Side chains at the interface of a minibinder and UDP-N-acetylglucosamine kinase

The surface in front of us belongs to UDP-N-acetylglucosamine kinase from Eubacteriales. It takes in a short strand and the helices and loops around it, with hydrophobic side chains lying among polar and charged ones. A minibinder of 91 residues covers it with three helices.

The target sequence is: MKKLLLITGDIAAGKSTFSQILSARYSAAVFQKDTVKEILGEWIGFQNREENKALSNAAIDVMCHIFSRISPTKADLILEANFHEKELQKLHQIAKERQYDVLTLVLRGDADVLYERYMHRIHAENRHPVHLSTTLDVRENFMKIAEFIRKETILGETLTVEATDFAYQSDPVILHRIDDFMKK

The starting binder is: NEFEGVDPESLSPEELQEFVLKLLFAMQRAQSRIKELKKEIKKDPNMSKEKLEKLKSARMEAKMEFFSLLEILDSGDFEGLEEAFEKKESN

Structure prediction before any mutation:
């Protein structure tokens, strides 16, 4: 049966790197919301938080569109984003209609460690303007957003991954669990 | 690119499946290239103007490539793959 892997979870938990590892392991293409949003932002632009949120919604819609377009095929797919419940509902609807099995990987880590990793990352990088509209560089706001992400309703089969450090990315127990899903 | 000018209707179901898979990975490579070039630009804030413009141009080309490939994906007719596989199993 065709497989859809969804990768979501905490900011700075390593979702992007892990999605690339899994893409190589299963020969499944991966698409990442942040990069799609950057492409859209380059062509469309934004002037305020409302328009920036619209770009985020559009990026998810592009990812859903890619899945919908290839869903008549036998292709496996990996999608990476901080998914909201309504977005997961749309993906699960497409999967049900096209007989895809879905596994959602939820990366969770110590919020203090993740905040420090996030702060190190933003000081080491010039972020794309579409990602600068948040107040995540304030610890209190980062913690509020982390709590919001953690309260998101996750649909269907779920594997929560301890992601405070990056050991999970090569952990045989975690990889074997995902292998079992991909084989079913 | 290897996808332009290909008529999907001229492909067997196996060939069309392979075409779609190659298209998806080409889109992924463009996405990855965008991220890699962004990191290269950030790692050396003192790079020459010429090198900076070359990297920015390459990143823009990768963004254009992603969009071009998405347009090809949007224009294709892949519904026949599901039907063809169902008929093969039925026969």
């Amino acid at each position: 049966m065709k497989k859809l892997l969804l990768i979501t979870g905490d900011i700075a938990a390593g979702k992007s790197t892990f999605s690339q590892i899994l893409s190589a392991r299963y020969s499944a293409a991966v698409f990442q919301k942040d990069t799609v949003k950057e492409i859209l932002g380059e062509w469309i632009g934004f002037q305020n938080r409302e328009e920036n949120k619209a770009l985020s919604n559009a990026a998810i819609d592009v990812m859903c569109h890619i899945f919908s377009r290839i869903s008549p095929t036998k292709a496996d797919l990996i999608l990476e984003a901080n998914f909201h419940e309504k977005e997961l509902q749309k993906l699960h609807q497409i999967a049900k209609e096209r007989q895809y099995d879905v596994l959602t990987l939820v990366l969770r880590g110590d919020a203090d460690v993740l905040y420090e990793r996030y702060m190190h990352r933003i000081h080491a990088e010039n972020r794309h303007p579409v990602h600068l509209s948040t107040t995540l560089d304030v610890r209190e706001n980062f913690m509020k957003i982390a709590e919001f992400i953690r309260k998101e309703t996750i649909l269907g089969e779920t594997l929560t991954v301890e992601a405070t450090d990056f050991a999970y990315q090569s952990d045989p127990v975690i990889l074997h669990r995902i292998d079992d899903f991909m084989k079913k | 690119n290897e996808f332009e000018g290909v008529d999907p209707e001229s492909l067997s179901p196996e060939e069309l499946q392979e075409f779609v898979l190659k298209l998806l990975f080409a889109m992924q490579r463009a996405q990855s290239r965008i991220k890699e070039l962004k990191k290269e630009i950030k790692k050396d804030p003192n790079m020459s103007k010429e090198k900076l413009e070359k990297l920015k141009s390459a990143r823009m080309e990768a963004k254009m490539e992603f969009f071009s490939l998405l347009e090809i994906l949007d224009s294709g007719d892949f519904e026949g793959l599901e039907e063809a596989f169902e008929k093969k199993e039925s026969n």

Every structure and every change in binding here comes from computation, and none from the bench. Each round makes one or more substitutions in the baseline, meaning the best binder so far, and is judged against it.

Where does the D74S variant stand relative to the baseline? About level in predicted binding. The binder's Asp74, on helix 2, hydrogen bonds to target His65 and uses its backbone to bond to target Arg69. Serine preserves both links, which suggests that a small polar group serves as well as a charged one. The starting design remains the baseline.

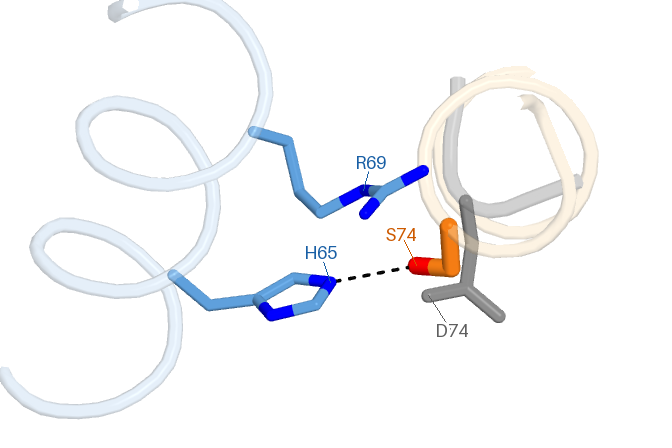
D74S is shown with the old side chain in gray, the new one in orange, and target His65 and Arg69 in blue. The close-ups each come from a single predicted structure, whose polar contacts are dashed; the text goes by what most predictions agree on, which may be fewer bonds.

Does E82H compromise binding? No, predicted binding is intact, though no better. On binder helix 3, Glu82 forms a salt bridge with target Arg98 and a backbone hydrogen bond with target Pro72. Histidine trades the bridge for packing against that arginine, while the backbone bond, which needs no particular side chain, survives.

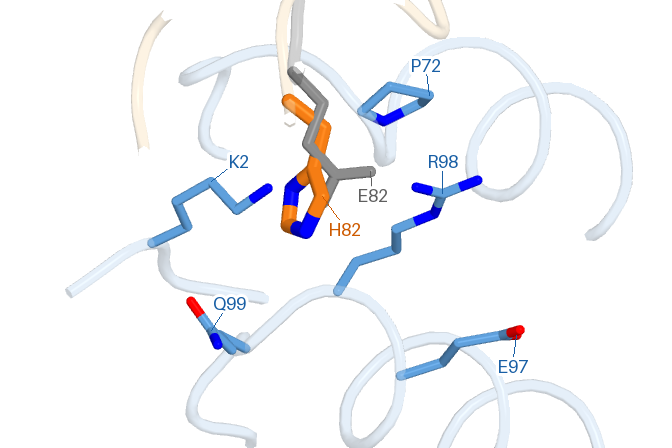
E82H appears with target Pro72, Glu97, Arg98 and Gln99.

If the baseline acquires F25Y+M27F+D74Y, which way does binding move? Far downward, the prediction says. On binder helix 1, Phe25 lies against target Ser27, Ala28 and Ala29, whereas tyrosine finds no lasting partner. Phenylalanine at 27 keeps methionine's contact with target Phe31 but loses Ile66, and tyrosine at 74 rests on target His65 without the former hydrogen bonds. Any of these losses could contribute.

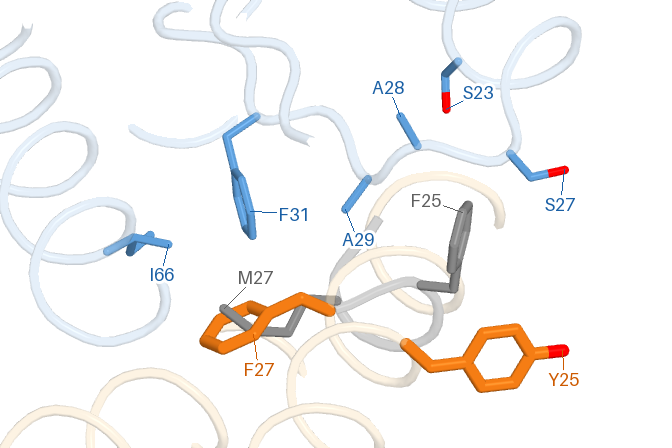
F25Y and M27F are drawn with target Ser27, Ala28, Ala29, Phe31 and Ile66.

Would you keep L24Q or drop it? Either way, since predicted binding hardly shifts, and the baseline retains leucine. Binder Leu24, on helix 1, sits against target Phe31 and Ile70; glutamine reaches Ala29 and Ile70 instead. A polar amide seems an awkward match for these greasy neighbours, so its acceptance suggests that leucine's exact fit matters little.

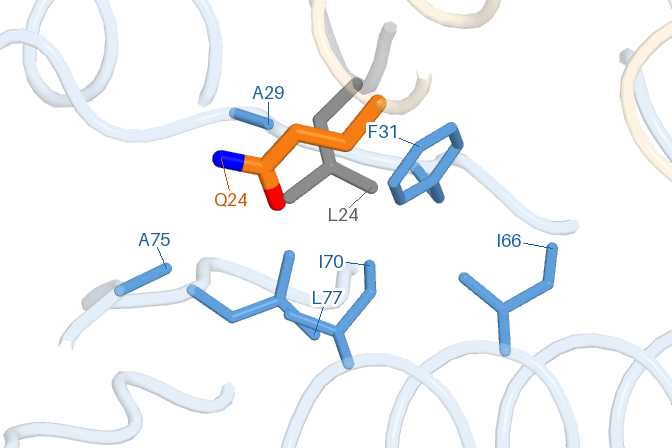
L24Q is shown among target Ala29, Phe31, Ile66 and Ile70.

Should we prioritize K42D when choosing binders to make? There is no particular reason to, as modelled binding is essentially unchanged. Binder Lys42, on helix 1, only grazes target Glu125, Asn126 and Arg127. Aspartate settles against that asparagine, while the salt bridge from binder Lys38 to target Glu38 disappears. The lysine at 42 probably has little to lose.

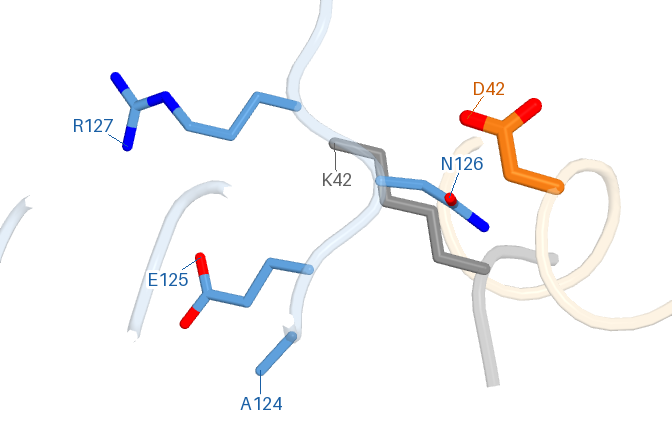
K42D appears beside target Glu125, Asn126 and Arg127.

Does L21I+L24F+D74G represent an improvement? No, it is a large predicted regression. Binder position 21 shifts its contact from target Ala75 to Thr73, and glycine at 74 gives up the hydrogen bonds to target His65 and Arg69. Phenylalanine at 24 touches more than leucine does, adding target Ala29, Ile66, Ala75 and Leu77, yet the neighbouring binder residues Val20 and Phe25 lose packing. The ring may crowd the interface, although its effect is not isolated.

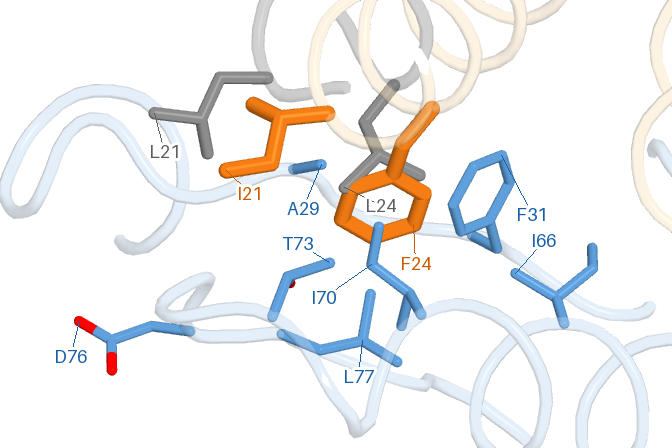
L24F and L21I are drawn with target Ala29, Phe31, Ile66, Ile70, Thr73 and Leu77.

Where does L24A place the binder against the baseline? Roughly level, by computation. Alanine scarcely reaches target Phe31 and Ile70, which leucine contacts directly. The lost packing carries no evident cost, so position 24 again looks tolerant of giving up hydrophobic contact.

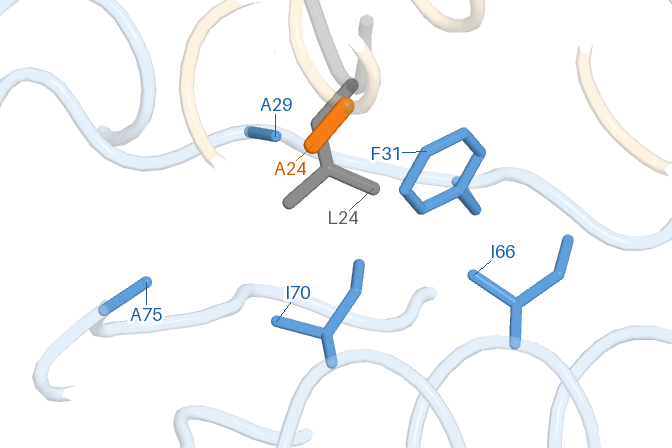
L24A is shown with target Ala29, Phe31 and Ile70.

Is binding compromised by F78Y? It isn't; the substitution is predicted to strengthen it. Binder Phe78, on helix 3, only brushes target Arg69, Pro72 and Thr73, while tyrosine lies firmly against them. Binder Asp74 also gains a salt bridge to that arginine. A ring with a polar tip plausibly suits this partly polar patch. This variant becomes the baseline.

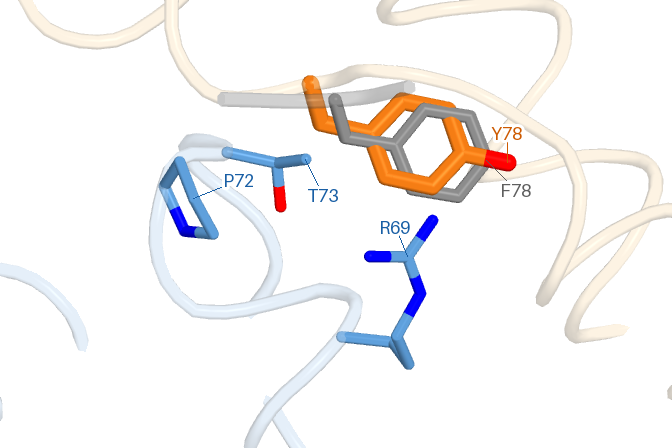
F78Y appears with target Arg69, Pro72 and Thr73.

Suppose the baseline now acquires Y78E: where does binding go? Steeply downward, by prediction. Glutamate forms a salt bridge with target Arg69 but gives up the ring's packing, and the binder shifts on the surface. Hydrogen bonds from binder Gln17 to target Lys74 and from binder Gln28 to target Ser23 vanish too. Apparently a matching charge cannot replace the aromatic ring, and tyrosine stays.

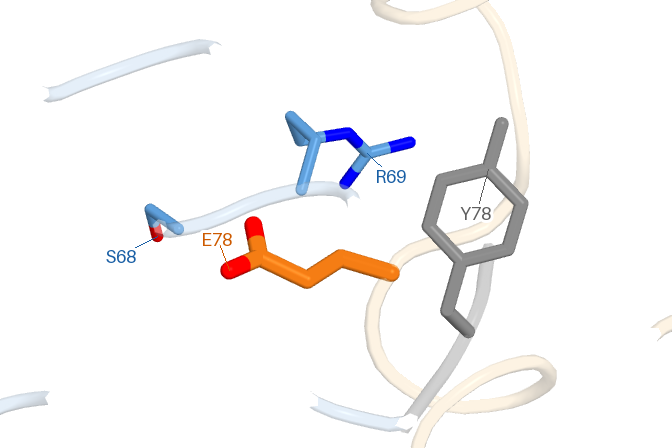
Y78E is drawn near target Ser68 and Arg69, with the old binder laid onto the new pose.

Is L24Y+E86D+E89V one to keep or to drop? Drop it; predicted binding suffers badly. Tyrosine at 24 spreads across the target's hydrophobic patch and hydrogen bonds to the backbone of target Ile66. On binder helix 3, valine at 89 removes a salt bridge to target Lys74, and aspartate at 86 loses a faint contact with target Gln99. A ring at 24 again accompanies a large fall, which hints at crowding, but the missing bridge could also be responsible.

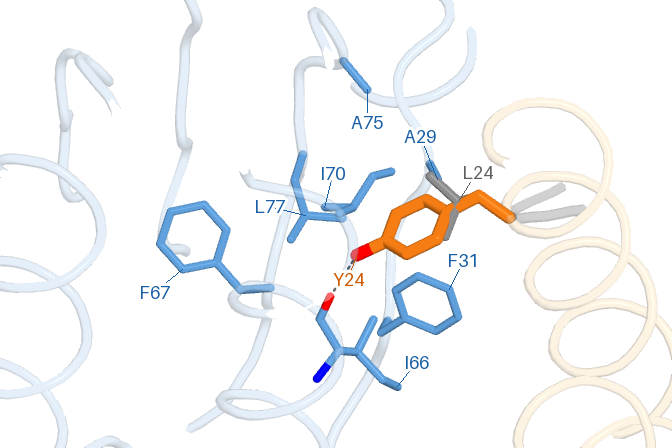
L24Y is shown among target Ala29, Phe31, Ile66, Ile70 and Leu77.

Does I34V+K42R+D74S deserve priority? Yes, predicted binding rises. Arginine at 42 turns lysine's glancing approach into a salt bridge with target Glu125 and lies against target Arg127, despite their like charges. Valine at 34, also on helix 1, keeps target Ile39 and adds Thr35. Serine at 74 retains the hydrogen bonds but loses the salt bridge to target Arg69. Arginine's reach is an attractive explanation, though it is never tested alone. All three substitutions join F78Y in the baseline.

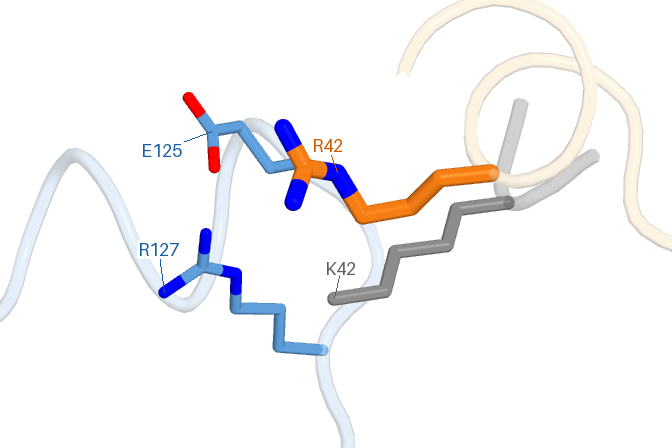
K42R appears with target Glu125 and Arg127.

Is Q17N an improvement? No, modelled binding is neither better nor worse. Binder Gln17, on helix 1, touches target Lys74 and hydrogen bonds to its backbone. Asparagine offers the same amide on a shorter arm and manages both. The baseline keeps glutamine.

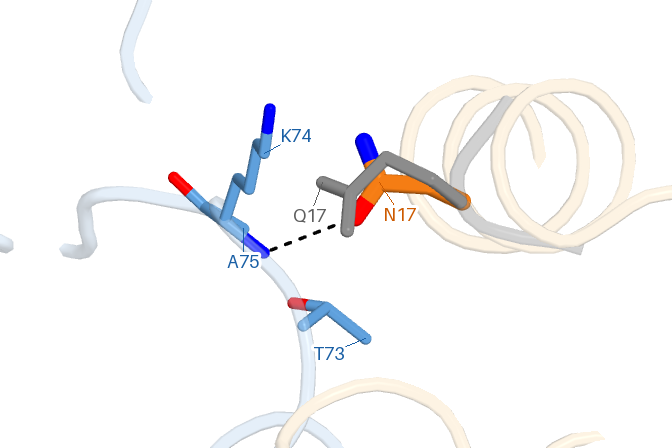
Q17N is drawn beside target Thr73, Lys74 and Ala75.

How does Q17N+K35L+L81E stand against the baseline? Far behind in predicted binding. Asparagine at 17 keeps its hydrogen bond and is harmless alone, so suspicion falls on its companions. Leucine cannot make the hydrogen bonds that binder Lys35 donates to target Ser16 and Gln32. On helix 3, glutamate puts a charge where binder Leu81 rests on target Thr73, and that contact disappears. Either change, or both, may explain the fall.

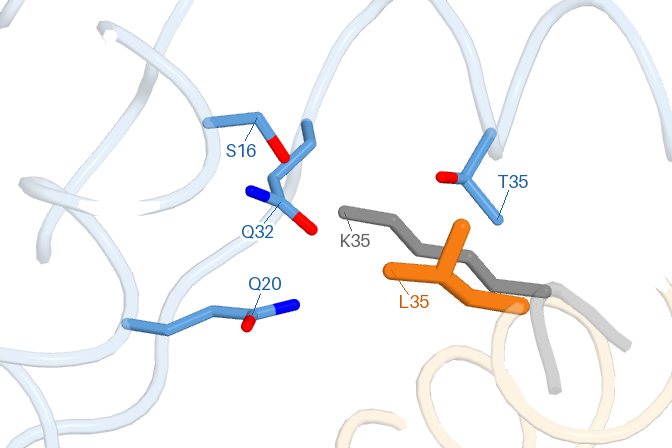
K35L is shown with target Ser16, Gln20, Gln32 and Thr35.

Does L73D+E79S+L81Q compromise binding? Yes, severely in the prediction, which cannot place the binder reliably, so we have no new contacts to read. In the baseline, binder Leu73 on helix 2 nestles against target Ile66, Arg69 and Ile70, binder Glu79 pairs with target Arg98, and binder Leu81 meets target Thr73. Making both leucines polar plausibly removes important hydrophobic support.

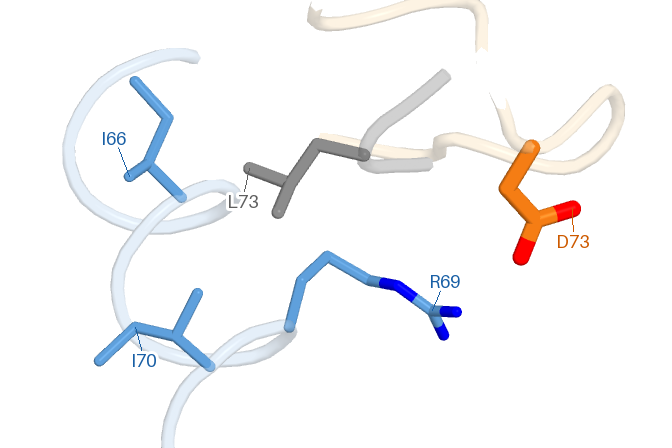
L73D appears with target Ile66, Arg69 and Ile70, the variant laid onto the earlier design's pose.

With K35R+K63T+E79S added to the baseline, which direction would binding take? Probably none; the prediction stays flat. Arginine at 35 still hydrogen bonds to target Ser16, though not to Gln32. Threonine at 63, on helix 2, loses lysine's salt bridge to target Glu42, but binder Arg59 takes up that partner, perhaps compensating. Serine at 79 gives up the bridge to target Arg98, and its acceptance here points toward the leucines as the previous round's problem.

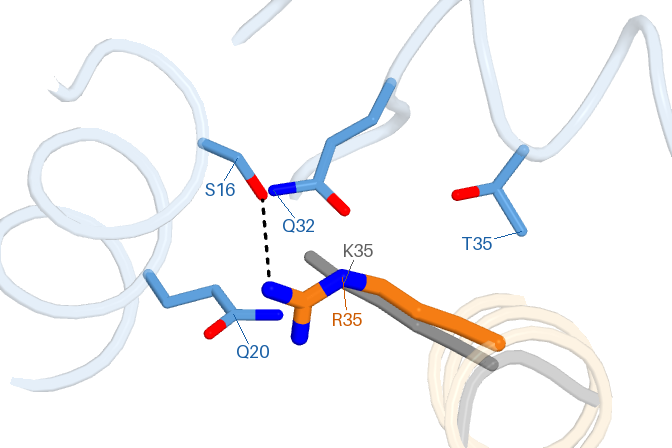
K35R is drawn with target Ser16, Gln20, Gln32 and Thr35.

Would you keep or drop V20Q+R42W+E86Q? Drop it; binding is expected to suffer. Glutamine at 20, on helix 1, holds target Thr73 but loses valine's hydrophobic contact with Ile70. Tryptophan at 42 still lies on target Arg127 but cannot form the salt bridge to Glu125, and glutamine at 86 loses a marginal contact with target Gln99. The first two losses look more consequential, but we cannot separate them.

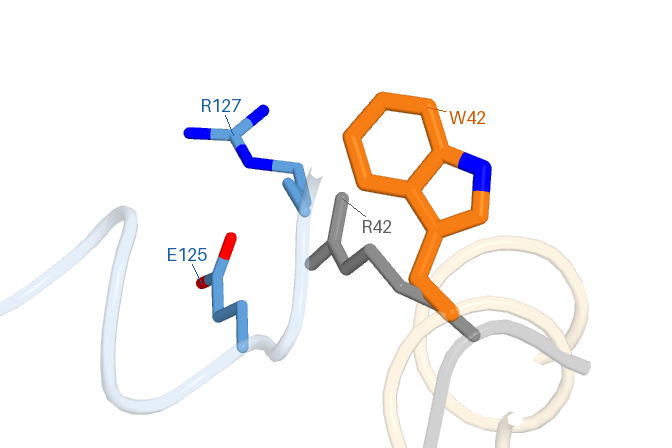
R42W is shown beside target Glu125 and Arg127.

Should K38F+L70I+L73H be a priority for making? No, deprioritize it; computed binding falls sharply. Phenylalanine at 38 exchanges lysine's salt bridge with target Glu38 for packing against target Arg127 and His128. Isoleucine at 70 makes firmer contact with target Ile66, while histidine at 73 replaces leucine's packing on that same residue with a hydrogen bond to its backbone. The new contacts apparently fail to repay the lost charge pair and hydrophobic fit, though no single substitution can be blamed.

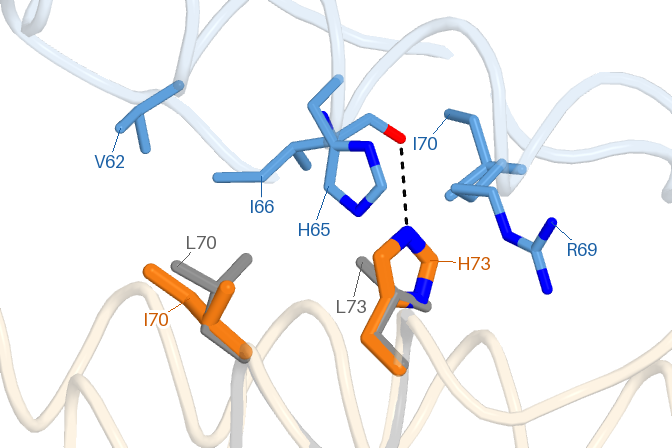
L73H and L70I appear with target Val62, His65, Ile66, Arg69 and Ile70.

The best design overall carries I34V+K42R+D74S+F78Y. It is predicted to bind better than the starting design, with a confidently modelled interface.

Its sequence is: NEFEGVDPESLSPEELQEFVLKLLFAMQRAQSRVKELKKEIRKDPNMSKEKLEKLKSARMEAKMEFFSLLEILSSGDYEGLEEAFEKKESN

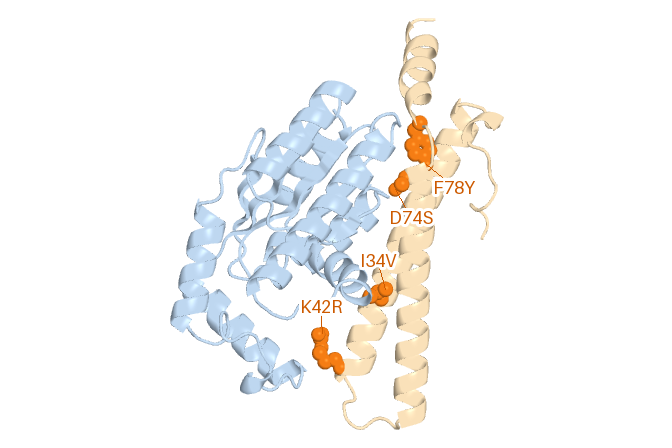
The whole final complex shows the target in pale blue, the binder in pale orange, and the side chains that differ from the start as orange spheres.

So what does this target want from a binder? The predictions favor hydrophobic cover for target Phe31, Ile39, Ile66 and Ile70, supplied by binder Val20, Met27, Val34, Phe66 and Leu73, with binder Phe25 and Leu81 resting on neighbouring loops. They also favor hydrogen bonds from binder Gln28 and Gln31 to the target's strand, a donor such as lysine or arginine at 35, lysine at 38 facing target Glu38, and arginine at 42 facing target Glu125. These preferences are inferred from modelled contacts and combined substitutions. The clearest single lesson is at binder position 78, where tyrosine is favored over phenylalanine and strongly over glutamate.

The predictions leave room for aspartate or serine at binder position 74, either amide at 17, histidine at 82, and leucine, glutamine or alanine at 24. With the caution due to substitutions made in groups, they favor avoiding aromatic rings at 24, glycine or tyrosine at 74, and polar or charged replacements for the leucines at 73 and 81.